The target is the 50S ribosomal protein L18e from Archaea, a component of the large ribosomal subunit; the stretch modelled here may be one domain of it. Its sequence is: MTLEHKNERLKELISSLKKQSLEQKTGLWKRIALELERPTRQHRVVNLSKIEHNVKDNDVIIVPGKVLSGGQLTKKVTIYAYQYSKSVADKLNGNVMDIEDAMKKYPNGKNLKIIG

The binder is a nanobody, a single antibody domain of 126 residues that reaches its target mainly through three loops, CDR1, CDR2 and CDR3. Both chains are numbered sequentially from their first residue, so the positions do not follow an antibody numbering scheme. The starting binder is: QVQLVESGGGLVQAGGSLRLSCAASGRDVPLKNSGWFRQAPGKEREIVGAINELSGKTYYADSVRGRVTISRDYAQNTVYLQMNSLKPEDTAVYYCAASRKFIPRSRFIPERFDYWGQGTQVTVSS

The predicted pose of the binder on its target:
Amino acid sequence: MTLEHKNERLKELISSLKKQSLEQKTGLWKRIALELERPTRQHRVVNLSKIEHNVKDNDVIIVPGKVLSGGQLTKKVTIYAYQYSKSVADKLNGNVMDIEDAMKKYPNGKNLKIIG
Amino acid sequence: QVQLVESGGGLVQAGGSLRLSCAASGRDVPLKNSGWFRQAPGKEREIVGAINELSGKTYYADSVRGRVTISRDYAQNTVYLQMNSLKPEDTAVYYCAASRKFIPRSRFIPERFDYWGQGTQVTVSS
């Protein structure tokens, strides 16, 4: 597998985020695009415990990076991330999805919180 | 649970055109890629083309280059395959497919797709 396969999704995601930011006249998607444009080693890495301490029940959040399964998440939140482990998906009973999915469901990004 | 239903297949003269439709229904499950495969008698199922559900960017196999177009109607949750300048060698059962995960363009193989339609026959007569 070439490095280009891993970068292809990221390049398309970043371009789509910038386009949607312009179309919706909102800064949220552009902010996420800028975070993802950083070198991969500088992408955000967030454990469930950090999410737990920074959210309220029924929040919808975006992590411009990777979610790891460390700690507990007892609050009812919807999580969108660039990457997440299978263990996170299992712990959350599938209540974690990709940023691309958030862009479809919340076109203008209203009331979404960035954690990272 | 996503159900995919193809329509629009049939018999067409060589040089003709045909538009296939793939309607998705069921519980709202985010899809990342949608695509079309075909299988001629005695051959392996092969990619015809695919579309990225977010960006709308498309990929087409070399065998259909310049003759097909994939488009998406998000309101009706339907993917189309417009086929032009059809040849007898395009005769096959055409399947629509969808994936929950992003698929790089070099990896559009059947094993990467999670949902499949039952197929629609396209027959191109000379």

The site on the target is largely helical and rich in charge. One group of helical residues includes His5, Glu8, Arg9, Glu12, Ser16 and Gln20, with Met1 in a loop nearby in sequence. A second group includes Glu100, Asp101, Met103, Lys104 and Lys105, with Asp98 on a strand. Acids are plentiful, but bases sit among them, so a binder's charges have to be placed with care.

Everything below, poses and outcomes alike, is computed: structures are predicted, then judged at the interface, and nothing has been measured. The starting design has no pose the prediction is sure of, so its contacts cannot be read reliably. Each mutant is compared with the incumbent, the best design so far.

The first mutant carries E53P in CDR2, replacing an acidic side chain with a rigid, uncharged one. It ranks lower than the incumbent, which stays the starting design. Neither version settles into a trustworthy pose, so no contact can account for the result. Proline restricts the backbone, and that may suit this loop poorly.

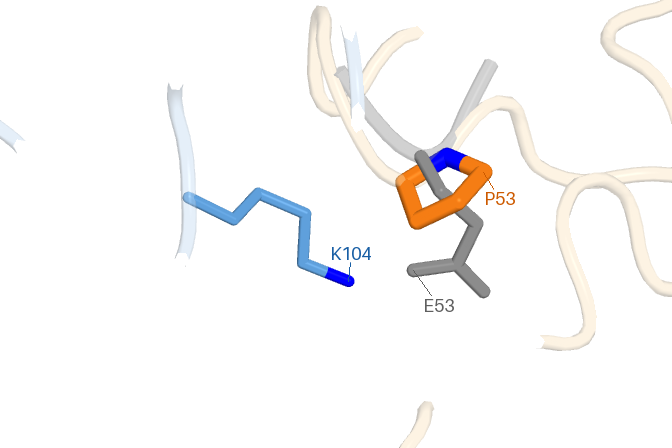
Close-up of E53P, with the old side chain in gray, the new one in orange and the target's Lys104 in blue. Dashes in these pictures mark polar contacts in a single prediction; the description keeps to bonds found in a majority of the models.

The next substitution is F102Y in CDR3, which keeps the aromatic ring and adds a hydroxyl group. The mutant is expected to be a weaker binder, and the incumbent is unchanged. The pose remains uncertain before and after, so the contacts offer no explanation for what one added polar group does here.

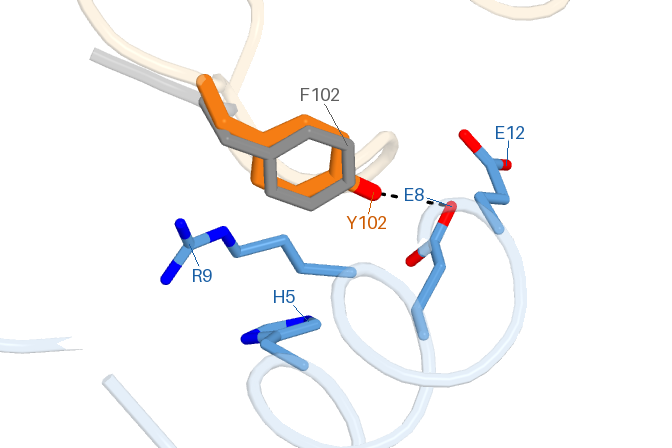
Close-up of F102Y, with the target's His5, Glu8, Arg9 and Glu12 drawn.

Two substitutions now come together, P30G + E53K. The first puts a flexible glycine in CDR1, and the second reverses the charge at position 53 in CDR2. The modelled interface deteriorates, and the starting design is retained. Again there is no dependable pose on either side of the comparison. Added flexibility in CDR1 could be a cost, but the pair was tested only as a pair, so neither substitution can be blamed alone.

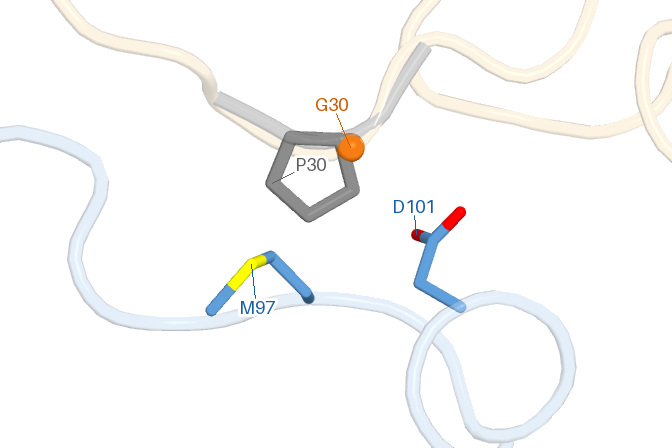
Close-up of P30G, from the mutant that also carries E53K, with the old binder laid onto the new pose and the target's Met97 and Asp101 drawn.

F102D returns to CDR3 and replaces the aromatic ring with a small, negatively charged side chain. This is predicted to be deleterious, and the incumbent stands. With no reliable pose, the reason must come from general chemistry: a negative charge is a plausible handicap on a surface with so many acids.

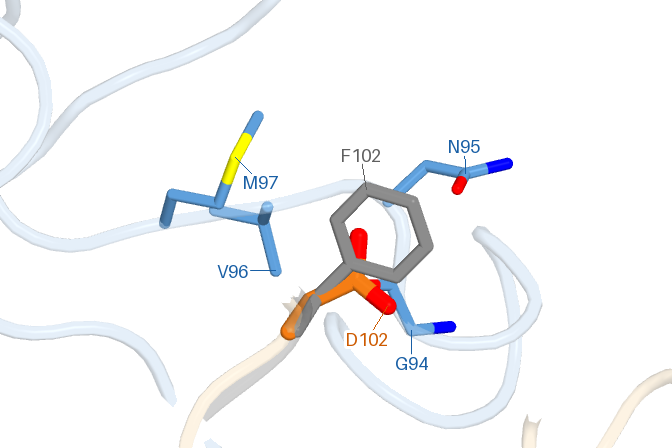
Close-up of F102D, with the old binder laid onto the new pose and the target's Gly94, Asn95, Val96 and Met97 drawn.

F102W tries the largest aromatic side chain at the same CDR3 position. The modelled interface improves, and this mutant becomes the incumbent. Where Phe102 had no readable contacts, Trp102 lies against the target's Met1, Glu8 and Arg9 and hydrogen-bonds to Glu12. Tryptophan's broad ring system probably helps by covering more surface. Since tyrosine did not help here, being aromatic is evidently not enough.

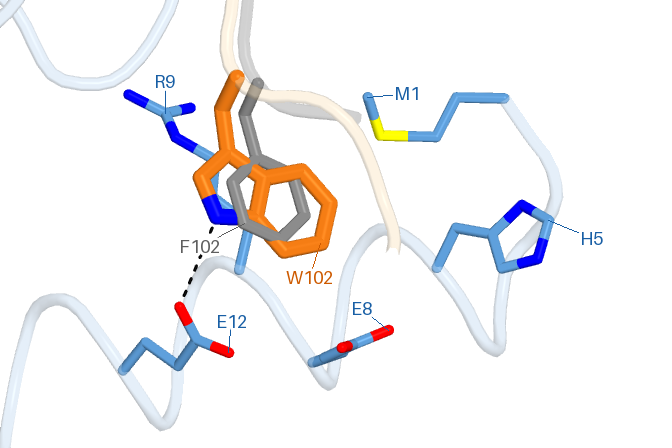
Close-up of F102W, with the target's Met1, His5, Glu8, Arg9 and Glu12 drawn.

S55N, in CDR2, exchanges a small polar side chain for a larger polar one. The mutant ranks far lower, so the F102W design remains the incumbent. Ser55 makes only slight contact with the target's Ser16, yet with Asn55 the prediction no longer yields a pose it can trust. The extra bulk may be hard to accommodate, although so light a contact does not explain so large a loss.

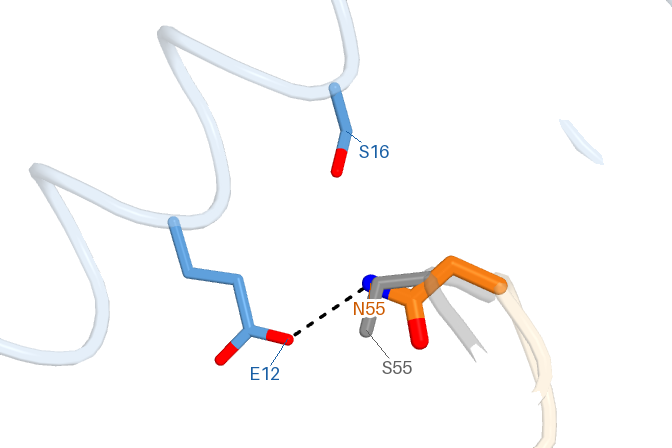
Close-up of S55N, with the target's Glu12 and Ser16 drawn.

In CDR1, N33V replaces a polar side chain with a greasy, branched one. The substitution is predicted to be neutral, and the incumbent is kept. Neither Asn33 nor Val33 holds a lasting contact with the target. That fits the outcome: a side chain away from the interface has little direct influence on it.

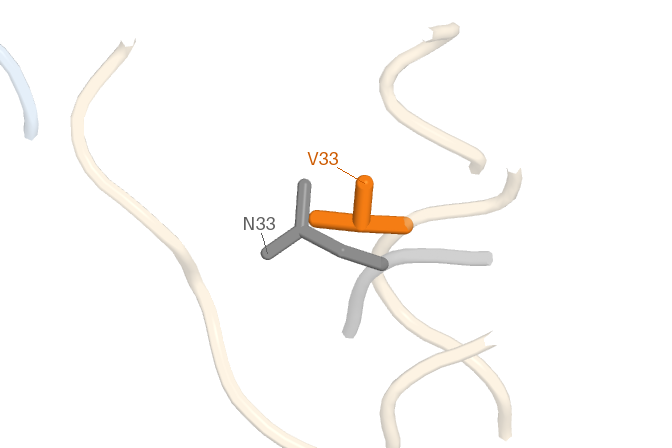
Close-up of N33V, with no target residue near enough to be drawn.

N52R puts a long, positively charged side chain in CDR2. The modelled interaction gets much stronger, and the mutant is the new incumbent. Asn52 had a hydrogen bond to the target's Glu12; Arg52 forms salt bridges with both Glu8 and Glu12. A positive charge facing two acids is the likely benefit. There are changes nearby as well: the binder's Tyr59 gains a hydrogen bond to Glu12, while Arg105 now packs against Glu8 and hydrogen-bonds to it through its backbone.

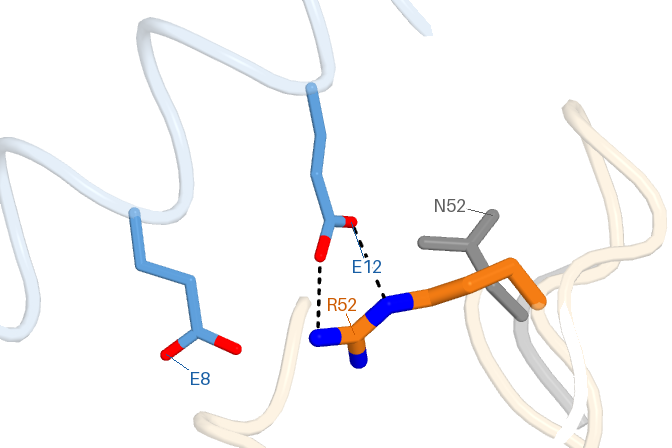
Close-up of N52R, with the target's Glu8 and Glu12 drawn.

R105N removes a positive charge from CDR3. The mutant is expected to be a weaker binder, so the incumbent carrying W102 and R52 holds its place. Arg105 engages the target's Glu8 in three ways, through a salt bridge, side-chain packing and a backbone hydrogen bond, whereas Asn105 only grazes that residue. Tyr59 also loses its hydrogen bond to Glu12, although the binder's Lys101 picks up one to the target's Tyr84. Losing the charge that faces Glu8 is the simplest explanation.

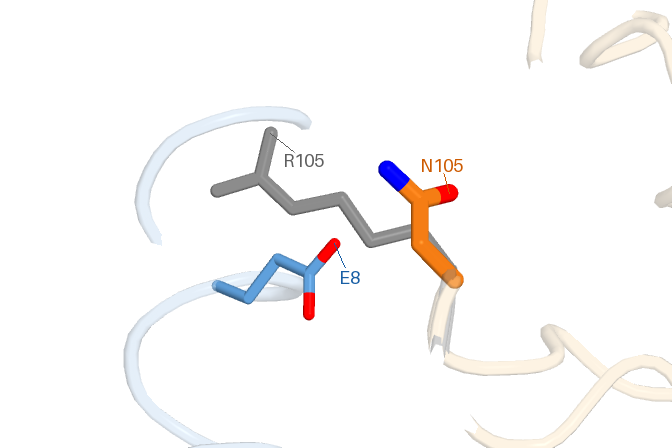
Close-up of R105N, with the target's Glu8 drawn.

Another pair follows, P30F + E53Q, placing an aromatic ring in CDR1 and removing a negative charge from CDR2. The mutant ranks higher and takes over as the incumbent. Pro30 had rested on the target's Asp101; Phe30 lies against Glu100 and Lys104 instead. Glu53 had a salt bridge with Lys104, and Gln53 has no lasting contact, so that interaction is given up. Elsewhere, the binder's Tyr74 now packs on Lys104 and bonds to it through its backbone, Arg52 adds packing on Glu12, and Leu31 loses a backbone hydrogen bond to Lys104. The larger surface of phenylalanine may outweigh the lost salt bridge, but the two substitutions were not separated, so the gain belongs to the pair.

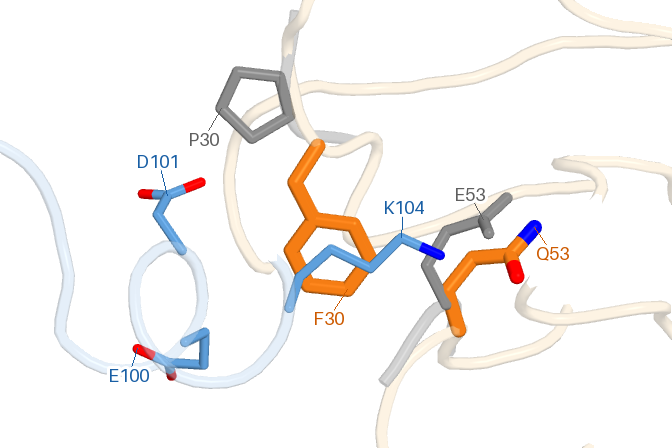
Close-up of P30F + E53Q, with the target's Glu100, Asp101 and Lys104 drawn.

S55G revisits CDR2 and strips position 55 of its side chain. The modelled interface deteriorates, and the incumbent is unchanged. Ser55 lightly touches the target's Glu12 and Ser16, and Gly55 makes no steady contact. Trp102 gains a hydrogen bond to Glu12, while Tyr74 loses its backbone hydrogen bond to Lys104. Glycine offers neither a polar group nor a side chain to fill the space, which may be why it falls short. With the larger asparagine also unfavorable, serine looks like a close fit here.

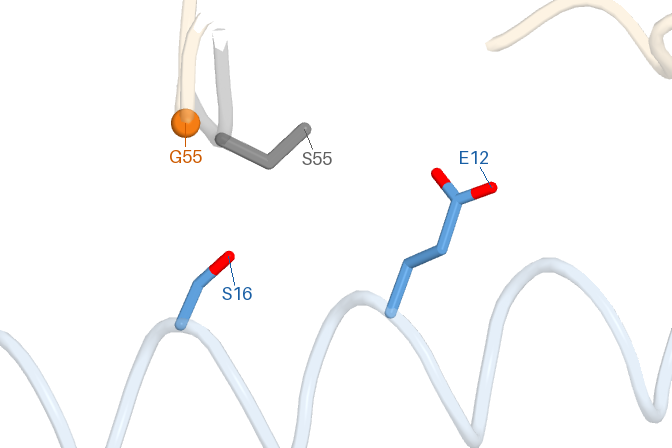
Close-up of S55G, with the target's Glu12 and Ser16 drawn.

P104S, in CDR3, trades a rigid, nonpolar residue for a small polar one. The outcome is level with the incumbent, which is therefore retained. Pro104 packs on the target's His5, whereas Ser104 hydrogen-bonds to Glu8. One modest contact seems to stand in for another.

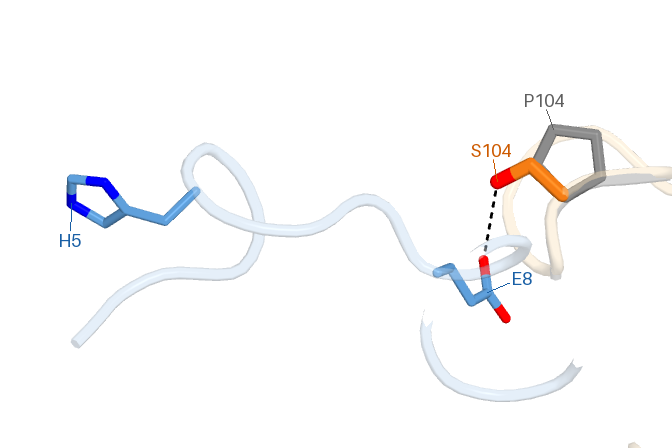
Close-up of P104S, with the target's His5 and Glu8 drawn.

The next mutant combines F30N + P104L, swapping the CDR1 aromatic for a small polar side chain and placing a larger greasy one in CDR3. It is predicted to be strongly deleterious, and the incumbent stays. Phe30 packs on the target's Glu100 and Lys104, while Asn30 only brushes Asp101 and Lys104. Leu104 keeps the packing on His5 that Pro104 had and adds Glu8. Elsewhere, Val29 gains a backbone hydrogen bond to Lys104, but Tyr74 loses its own, and Ser106 loses its hydrogen bond to His5. The contacts point towards the missing ring at position 30 as the cause, but the pairing leaves that unproven.

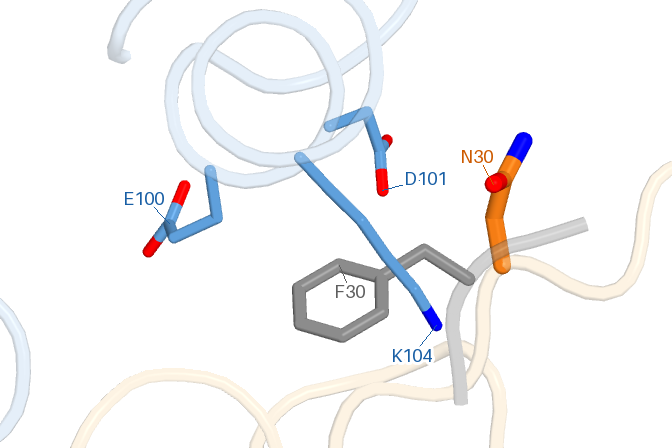
Close-up of F30N, from the mutant that also carries P104L, with the target's Glu100, Asp101 and Lys104 drawn.

D28E lengthens an acidic side chain in CDR1 while keeping its charge. The modelled interaction is essentially unchanged, and so is the incumbent. Asp28 has only a fleeting contact with the target's Lys105, and Glu28 has no steady one. There was little to lose, which probably explains the small effect.

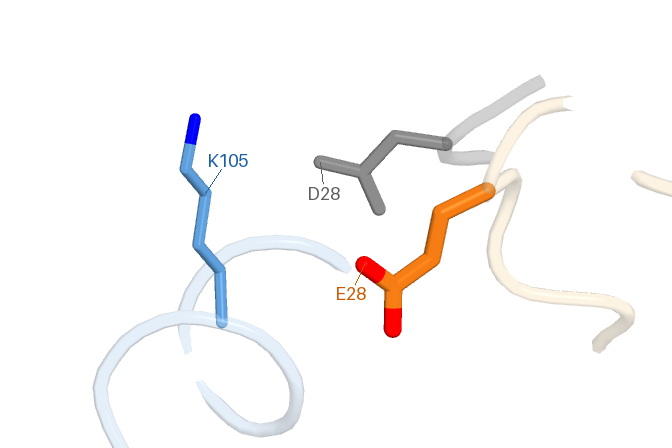
Close-up of D28E, with the target's Lys105 drawn.

S106L replaces a small polar residue in CDR3 with a larger greasy one. It ranks about level with the incumbent, which is kept. Ser106 hydrogen-bonds to the target's His5, and Leu106 makes no lasting contact. In the same model, however, Arg107 packs on His5 and Ser55 forms a hydrogen bond to Glu12. These new contacts may offset the lost one.

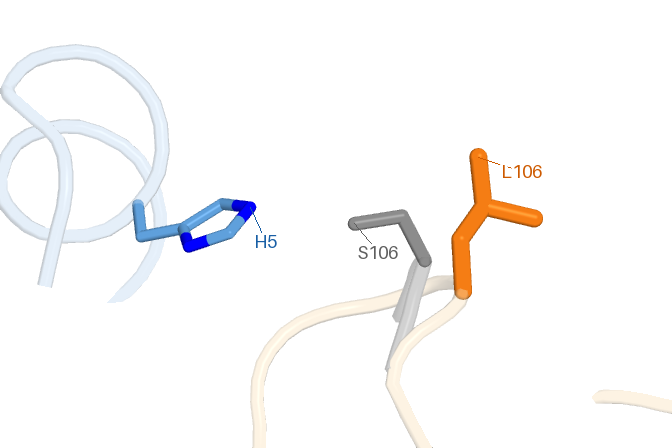
Close-up of S106L, with the target's His5 drawn.

K32H, in CDR1, replaces a long, positively charged side chain with a shorter ring that is mostly uncharged near neutral pH. The mutant is expected to be a far weaker binder, and the incumbent is not replaced. Lys32 forms salt bridges with the target's Asp98 and Asp101 and packs on Asp98 and Glu100. His32 keeps a hydrogen bond to Asp98 and packing on Glu100, but has no salt bridge. Phe30 also loses its packing on Glu100 and Lys104, and Tyr74 its backbone hydrogen bond to Lys104; a new backbone hydrogen bond from Phe30 to Lys104 and packing of Leu31 on Asp101 do not make up for this. The weakened charge pairing with the acids is the likeliest cause.

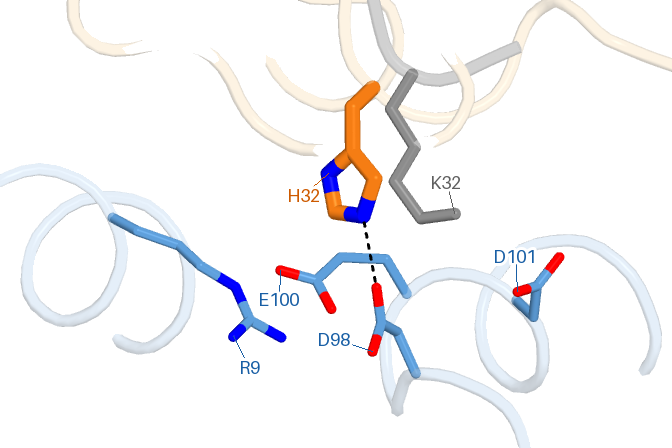
Close-up of K32H, with the target's Arg9, Asp98, Glu100 and Asp101 drawn.

The best design overall is therefore the incumbent carrying P30F, N52R, E53Q and F102W. It ranks far above the starting design, and its predicted interface is a confident one. Its sequence is: QVQLVESGGGLVQAGGSLRLSCAASGRDVFLKNSGWFRQAPGKEREIVGAIRQLSGKTYYADSVRGRVTISRDYAQNTVYLQMNSLKPEDTAVYYCAASRKWIPRSRFIPERFDYWGQGTQVTVSS

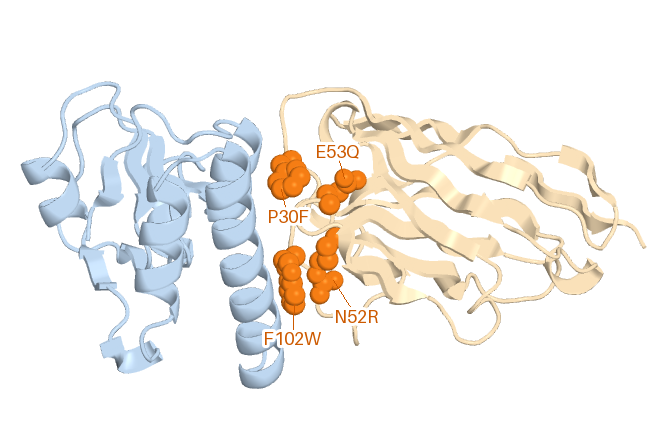
The whole final complex, with the target in pale blue, the binder in pale orange and the side chains that differ from the start shown as orange spheres.

What this target wants, as far as the predictions go, is positive charge set precisely against its acids, supported by broad aromatic surfaces. They favor arginine at position 52, facing Glu8 and Glu12, and lysine at position 32, facing Asp98 and Asp101. Arginine at 105 is also preferred over asparagine, in keeping with its contacts to Glu8. At position 102 they favor tryptophan, which packs on Glu8 and Arg9; phenylalanine, tyrosine and aspartate all rank lower there.

Position 30 appears to suit phenylalanine, which lies against Glu100 and Lys104, but every substitution there came with another, so this lesson is tentative. The same caution covers position 53: glutamine is acceptable alongside Phe30, proline alone was unfavorable in the starting design, and lysine was tried only together with P30G. Position 55 calls for a small polar serine, with both asparagine and glycine predicted to be worse. Leu54, Tyr59 and Tyr74 also contribute contacts in the final model, but they were never varied, so how much they matter is unknown.

Other positions look more forgiving. N33V, D28E, P104S and S106L each change little, which makes these sites reasonable places to adjust other properties. The predictions advise against giving up the positive charges at 32 and 105, placing an acid at 102, or altering Ser55 merely because its contacts look slight.